# A nanobody against a DUF4440 domain from Sphingomonadales

The surface this nanobody covers is a stretch of β-sheet, an adjoining proline-containing loop, and a patch where the target's C-terminal end lies near a helix. The target is a DUF4440 domain-containing protein from Sphingomonadales.

Target sequence: MRFALLLAGALALAACNRDKPAPQPTVEEPQVADIEAALTDSAAGWNEGDMTRFLDIYSGDPRTAFVGGEEVIHGRGEIETRYRDRYDWSGPDPSDRGVLSFFTEDFRPLGQNHALYVGQYVLEYPEGKPPATGWTSLVFERDEGGHWRIISDHSS

Starting nanobody: QVQLQESGGGLVQAGGSLRLSCAASGTPIANIQIGWYRQAPGKQREWVAGIFYGGIILYADFVKGRFTISRDNAKNTVFLQMNSLKPEDTAVYYCNRGPTANDPEDYPWGKGTQVTVSS

Co-folded model of the target and the binder:
Amino acid sequence: MRFALLLAGALALAACNRDKPAPQPTVEEPQVADIEAALTDSAAGWNEGDMTRFLDIYSGDPRTAFVGGEEVIHGRGEIETRYRDRYDWSGPDPSDRGVLSFFTEDFRPLGQNHALYVGQYVLEYPEGKPPATGWTSLVFERDEGGHWRIISDHSS
Amino acid sequence: QVQLQESGGGLVQAGGSLRLSCAASGTPIANIQIGWYRQAPGKQREWVAGIFYGGIILYADFVKGRFTISRDNAKNTVFLQMNSLKPEDTAVYYCNRGPTANDPEDYPWGKGTQVTVSS
């Protein structure tokens, strides 16, 4: 019997096990890198003035929630109205919106198709204006196409 | 209730150094964001430097390389080390919590600490 597995220490030992099959392709557990990639793409939309690209990370489910300040709103359309009303999207320059980035604080799978993400957003502005930063707590759901979508957003 | 107290200002000659303190009470300093701001007579208050969640540190361009912000959790205090001071740095310096994107910024300002840089 040959050991065909990747054990450096086990290779010093001698033999392999054939009665177990190789690992199978399965639905991959939620990975923080996939969530971070989705957030990076959303931030790219924000940073280039593409509100549609920025908002695509939100689920189209009408119960999708945004909680911030003293507001609770539901649905991507209402979330879009909020961002359209609060920020200047008339051009690609992010100076007035701020340059958006995210920093991961915590990540927890909630099953195969859901995860909790906690991070910090940072909006950087031109000289003399303080960055705006705060916490974001996001529940993500993997859709049928394998894309990660926000179903609940609580951000300060 | 969170309270912030500025101290460490004074009179110093150009090229000199001062260390400002922002002492917090009512919460651990690690749980809040702290910015330093300054206001010269007749000018608007302007942001100088900040220490944010996760230990992220940012500086306004006009102080980069001269000022250093730091946090001491045991003392519940944020410091602003100011080196290579110029007469243009003369101002009242304040510390306050930084803005968020969604919550209104309405934290009260303290009395500040005067920094005077003479030629």
């Amino acid at each position: 019997m040959r050991f065909a597995l990747l054990l450096a220490g086990a290779l010093a030992l001698a033999a392999c096990n054939r009665d177990k099959p190789a690992p199978q392709p399965t639905v991959e557990e939620p990975q923080v890198a996939d969530i971070e990639a989705a957030l990076t793409d959303s931030a790219a939309g924000w940073n280039e003035g593409d509100m549609t690209r920025f908002l695509d990370i939100y689920s189209g489910d009408p119960r999708t929630a945004f909680v911030g300040g003293e507001e609770v709103i539901h649905g991507r359309g209402e979330i879009e109205t909020r961002y359209r009303d609060r920020y200047d999207w008339s051009g690609p320059d992010p100076s007035d919106r701020g340059v958006l980035s995210f920093f991961t604080e915590d990540f927890r799978p909630l099953g195969q198709n859901h995860a909790l993400y906690v991070g910090q957003y940072v909006l950087e502005y031109p000289e003399g204006k303080p960055p705006a930063t705060g916490w974001t707590s996001l529940v993500f759901e993997r859709d049928e196409g394998g894309h990660w979508r926000i179903i609940s957003d609580h951000s300060s | 209730q969170v309270q912030l107290q500025e101290s460490g200002g004074g009179l110093v000659q150009a090229g000199g150094s001062l260390r400002l303190s922002c002492a917090a009470s009512g919460t651990p300093i690690a749980n809040i964001q702290i910015g330093w701001y300054r206001q010269a007579p007749g000018k608007q208050r302007e942001w100088v430097a900040g220490i944010f969640y996760g230990g992220i540190i940012l500086y306004a361009d006009f102080v980069k390389g001269r000022f250093t912000i730091s946090r001491d959790n045991a003392k519940n205090t944020v410091f602003l080390q100011m080196n290579s001071l110029k007469p243009e740095d003369t101002a009242v310096y304040y510390c306050n919590r930084g803005p968020t994107a969604n919550d209104p910024e309405d934290y009260p300002w303290g009395k500040g600490t005067q920094v005077t840089v003479s030629s």

Residues are numbered sequentially along each chain, without an antibody numbering scheme. Nothing here has been tested at the bench: all structures and all changes in binding come from a model.

In the starting complex, the binder's Q33 (CDR1) and P99 (CDR3) hydrogen-bond to the target's T133, while framework residues Y37 and W47 rest on the target's loop around P130. CDR2 lies against the strands, and CDR3 reaches the C-terminal end. Each candidate carries one mutation and is compared with the reference, the best design so far.

## CDR3 and the target's C-terminal end

What does N102Y, in CDR3, do to the starting design?

Prediction: Binding is essentially unchanged. The binder's N102 packs on the target's G68 and S156 and hydrogen-bonds to R82 and the backbone of S155 and S156. Tyrosine gives all this up and lies against the target's Y121, which may compensate. The binder's D103 also leaves S156. The reference keeps asparagine.

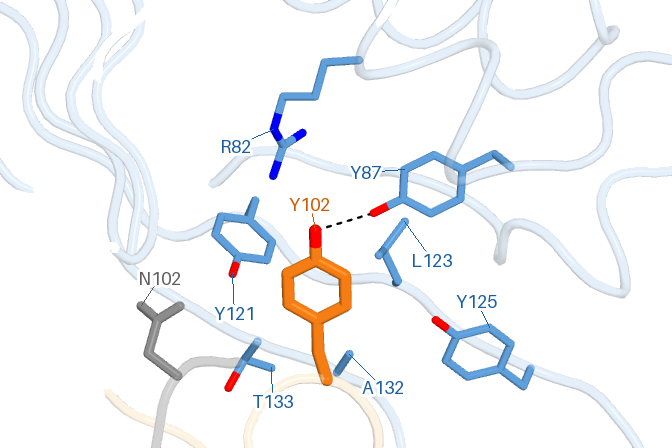
N102Y near the target's R82, Y87 and Y121, with the old binder laid onto the new pose (old side chain gray, new one orange, target residues blue). These views use one predicted model apiece and draw its polar contacts as dashes; some don't hold up in repeat predictions, and the text doesn't count them.

How does N102D compare?

Prediction: It comes out about level and is not adopted. Aspartate resembles asparagine in size but cannot donate side-chain hydrogen bonds, and it finds no lasting target contact. The pose shifts, weakening the binder's hold on T133, Q120 and P130. These losses leave the tie unexplained.

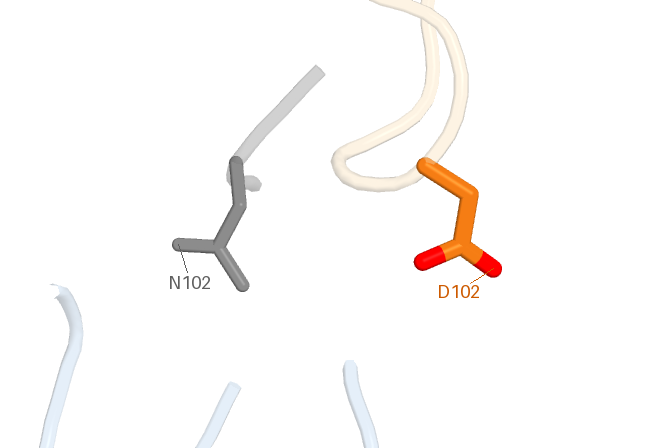
N102D, with the old binder laid onto the new pose.

What happens with A101Y, one residue earlier?

Prediction: The candidate underperforms in silico. Alanine packs on the target's Y121 and hydrogen-bonds to it through its own backbone. Tyrosine touches Y121 and S156 but loses that bond, and the pose moves, breaking the backbone pairing of binder P99 with target T133. The ring is probably too bulky here.

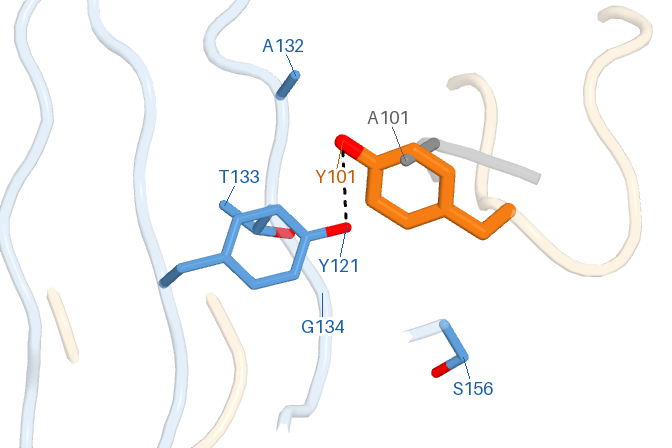
A101Y beside the target's Y121, T133 and S156, with the old binder laid onto the new pose.

## The CDR2 flank and the middle of CDR3

How does L58V, in CDR2, fare?

Prediction: Binding is reduced. Leucine spans the target's E124 and P131, whereas the shorter valine reaches only P131, suggesting that length matters. The binder's Y37 also comes off P130, and its D103 off S156.

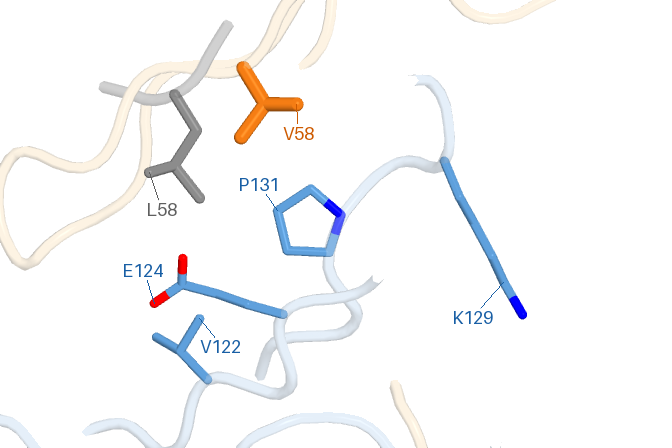
L58V with the target's V122, E124 and P131.

What follows from I56L, also in CDR2?

Prediction: This is a predicted gain, and the candidate becomes the reference. Both isomers pack on the target's F103, so no new partner accounts for it. Leucine branches farther from the backbone and may fit the aromatic ring more comfortably.

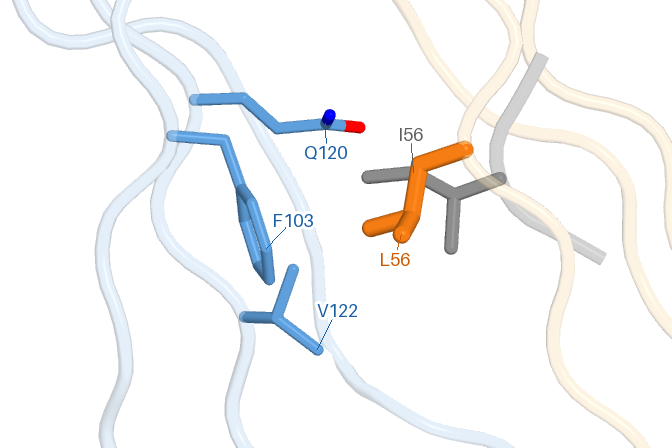
I56L with the target's F103, Q120 and V122.

With L56 in place, what does T100G do in CDR3?

Prediction: The candidate falls far behind. In the reference, T100 packs on the target's S156. With glycine, the model cannot place the binder reliably. Removing the side chain may both cost that contact and loosen the loop.

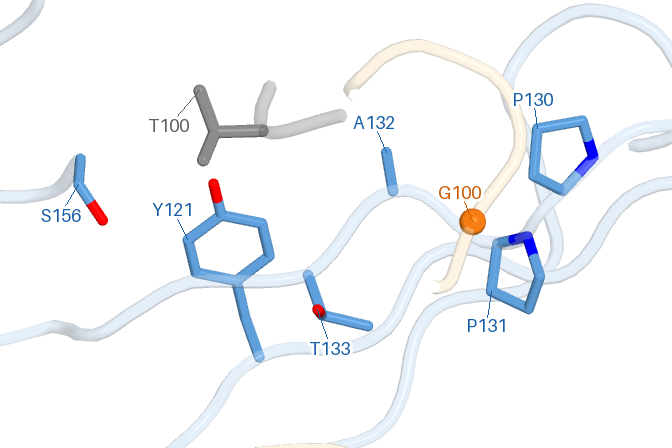
T100G laid onto the earlier design's pose, near the target's Y121, T133 and S156.

What is the effect of L56V?

Prediction: It is predicted to bind more weakly. Valine loses leucine's contact with the target's F103 and only grazes Q120. Since isoleucine and leucine both reach the ring, valine appears to be a carbon too short.

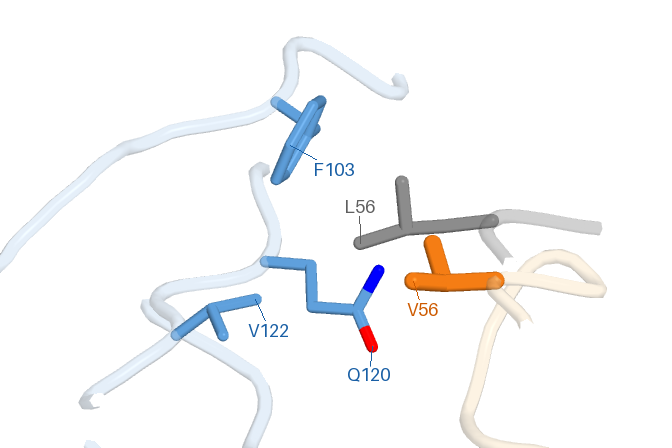
L56V with the target's F103, Q120 and V122.

How does N102H fare in CDR3?

Prediction: Binding is sharply reduced. Histidine can donate and accept hydrogen bonds, yet no dependable pose emerges. Its ring may be unable to copy asparagine's links to the target's R82, S155 and S156, although tyrosine and aspartate lose these without a penalty.

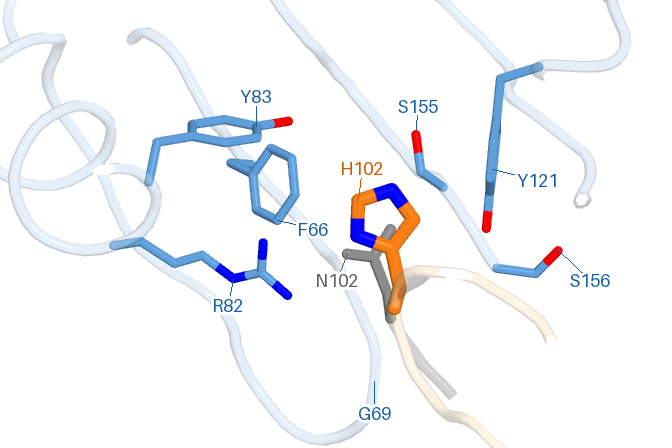
N102H among the target's F66, R82, S155 and S156.

Where does L58Y leave the design?

Prediction: It comes out behind. Tyrosine keeps leucine's contacts with the target's E124 and P131, but binder Y37 leaves P130, and binder W47 loses a backbone hydrogen bond that it makes with G128 in the reference. The larger ring may nudge the framework off the target's loop. With valine also behind, leucine looks the best-sized of the three.

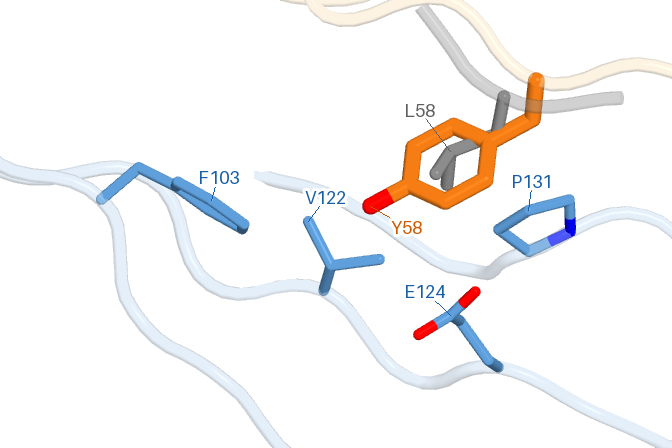
L58Y with the target's F103, E124 and P131.

What does N102I bring?

Prediction: The result is a large predicted loss. Isoleucine has no polar side-chain group to offer the target's R82 or C-terminal backbone, and the binder's placement becomes uncertain. Neither size nor polarity alone explains this position, given that tyrosine and aspartate are tolerated while histidine and isoleucine are not.

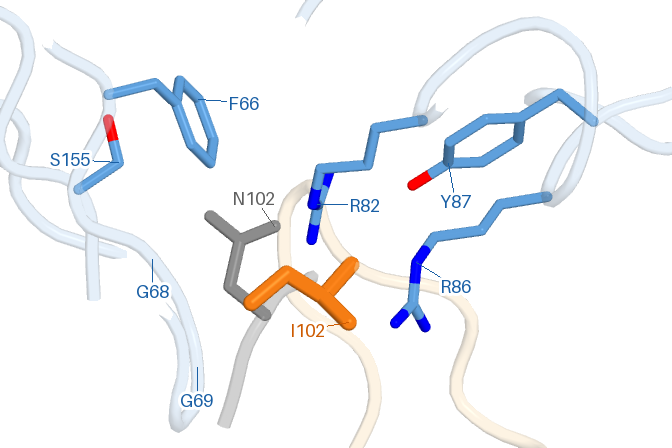
N102I among the target's G68, R82 and S155.

## The loops on either side of the T133 strand

What comes of F52Y, in CDR2?

Prediction: It outperforms the reference in silico and replaces it. Either ring packs on the target's P131 and T133, and the binder's P99 loses its contact with A132. The added hydroxyl may suit a partly exposed site, but it makes no identified hydrogen bond, so the cause remains unclear.

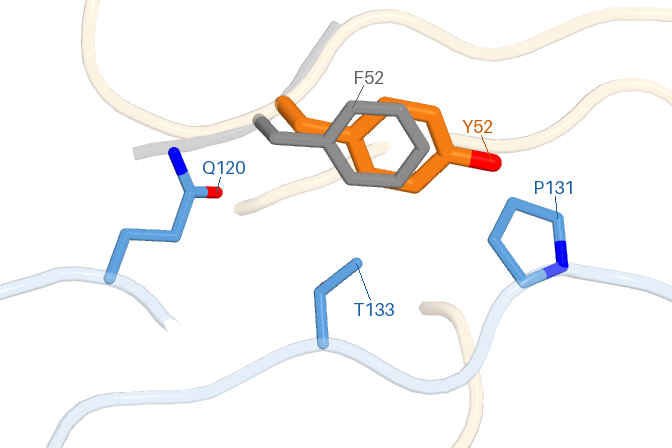
F52Y with the target's Q120, P131 and T133.

With L56 and Y52 in place, how does T100D compare?

Prediction: Binding is reduced. Aspartate gives up threonine's contact with the target's S156, and the pose shifts. Binder N102 gains a hydrogen bond to S156, but P99 loses its pairing with T133 and A101 leaves Y121. Threonine may help hold both neighbours in register.

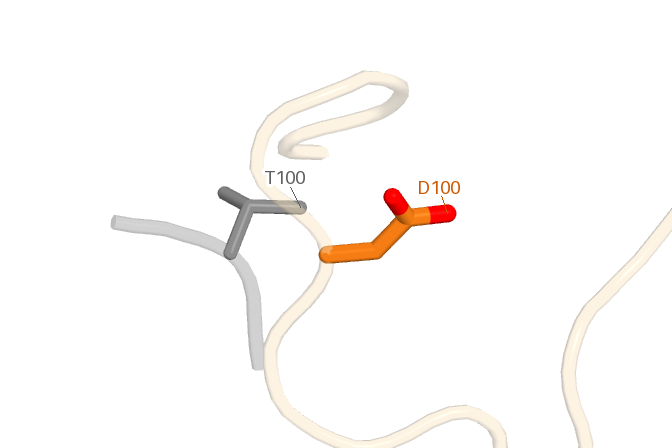
T100D, with the old binder laid onto the new pose.

What does P99Y do in CDR3?

Prediction: Binding is improved, and Y99 joins L56 and Y52 in the reference. Like proline, tyrosine packs on the target's P130 and pairs backbone to backbone with T133. Aromatic rings often stack well on proline, and the backbone gains freedom. Either could help, though the unchanged partners settle nothing.

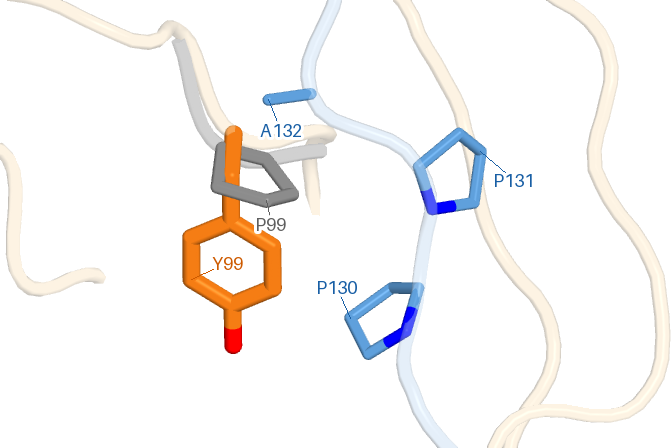
P99Y with the target's P130, P131 and A132.

What about T100Y, next door?

Prediction: This candidate underperforms badly in silico. Threonine's contact with the target's S156 gives way to a complex with no trustworthy pose. Crowding is plausible, but the losses with glycine and aspartate show that being small is not enough.

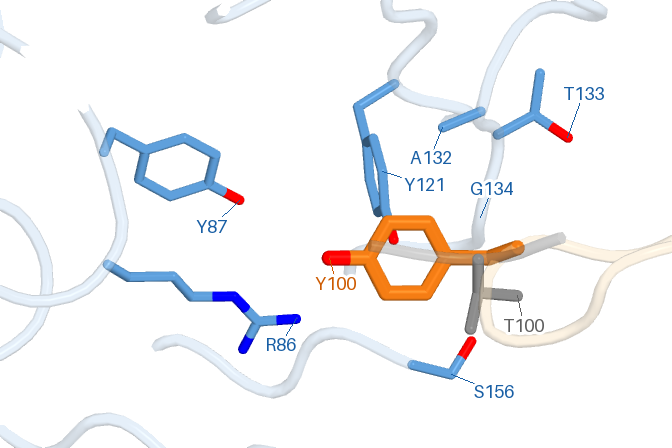
T100Y near the target's Y87, Y121 and S156.

How does Y52Q change the picture in CDR2?

Prediction: It is predicted to bind far more weakly. Tyrosine covers the target's P131 and T133, while glutamine only brushes P131. A flat ring, common to phenylalanine and tyrosine, seems to supply packing that a flexible polar chain cannot.

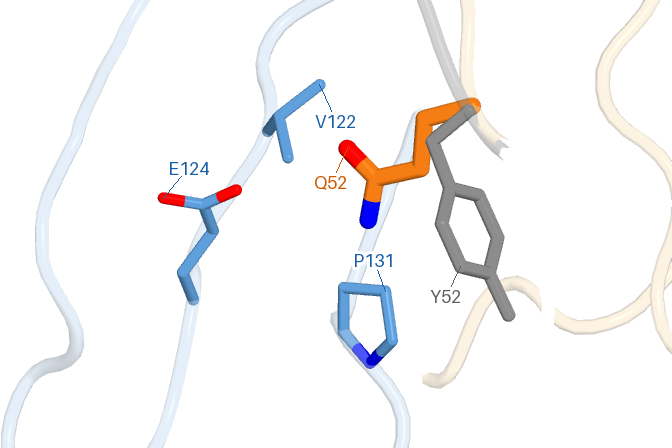
Y52Q near the target's V122, E124 and P131, with the old binder laid onto the new pose.

What is the outcome of T100I?

Prediction: The predicted loss is large. Isoleucine shares threonine's branching but is bigger and lacks the hydroxyl, and the model finds no convincing arrangement to replace the one against the target's S156. Branching alone appears insufficient.

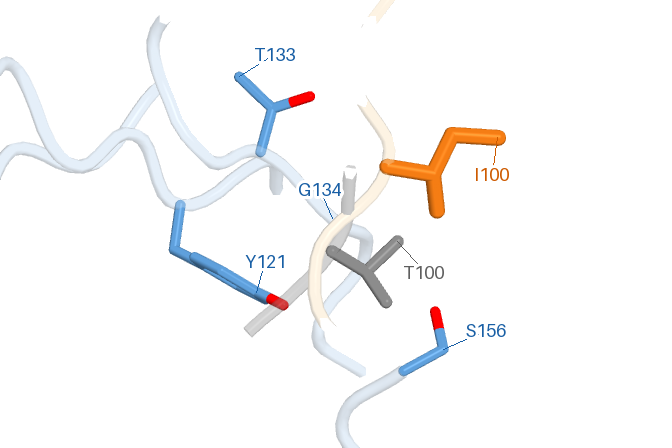
T100I near the target's Y121, G134 and S156.

And T100R?

Prediction: It too comes out far behind. A long, positive side chain replaces the compact one beside the target's S156, and the pose is again unresolved. Taken together, the substitutions suggest a need for threonine's combination of size, shape and polarity.

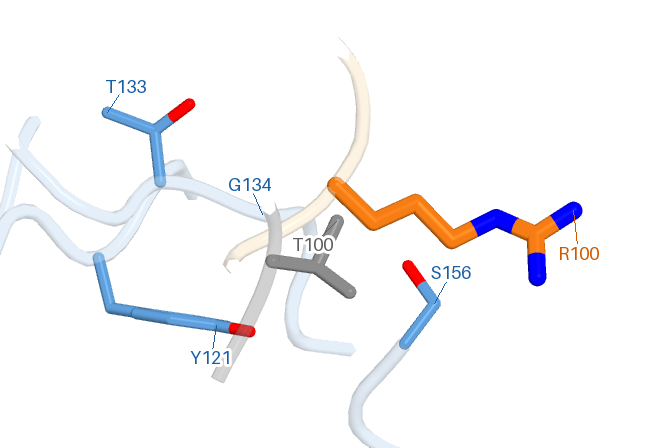
T100R near the target's Y121, T133 and S156.

What does Y53R do in CDR2?

Prediction: Binding is greatly reduced. Tyrosine packs on the target's Q120, G134 and W135. Arginine keeps the backbone hydrogen bond to Q120 but packs only on W135, and binder Q33 loses its bond to the T133 backbone. The broad ring probably fills this surface better than a slender, charged chain.

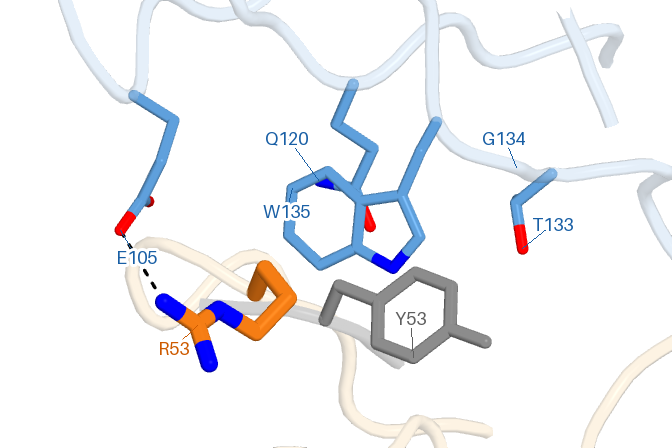
Y53R with the target's Q120, G134 and W135.

## What this target wants from a binder

The best design carries F52Y/I56L/P99Y. It far outperforms the start in silico, and its interface is modelled with confidence.

Final nanobody: QVQLQESGGGLVQAGGSLRLSCAASGTPIANIQIGWYRQAPGKQREWVAGIYYGGLILYADFVKGRFTISRDNAKNTVFLQMNSLKPEDTAVYYCNRGYTANDPEDYPWGKGTQVTVSS

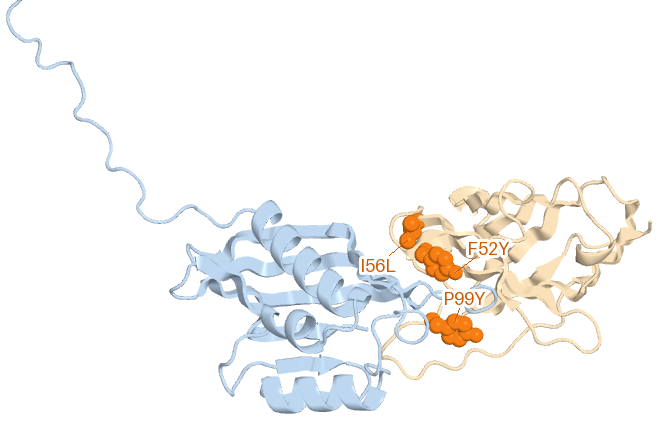
The whole final complex, target pale blue and binder pale orange, with side chains that differ from the start as orange spheres.

The predictions favor aromatic residues on and around the target's P130–W135 stretch: tyrosine at binder position 99 against P130, at 52 over P131 and T133, and at 53 over G134 and W135. Leucine is preferred at 56, facing F103, and at 58, spanning E124 and P131. The binder's Q33 hydrogen-bonds to T133, and its Y37 and W47 hold the target's loop, though none of these is varied here.

In CDR3, the predictions favor keeping T100 against the target's S156 and a small A101 against Y121, along with the backbone pairing between position 99 and T133. N102 supplies hydrogen bonds to R82 and the C-terminal backbone, although tyrosine and aspartate match it in the starting design.

The changes to avoid, by these predictions, are replacing the rings at 52 or 53 with flexible polar chains, shortening either leucine, putting tyrosine at 58 or 101, placing histidine or isoleucine at 102, and making any of the tested substitutions for T100.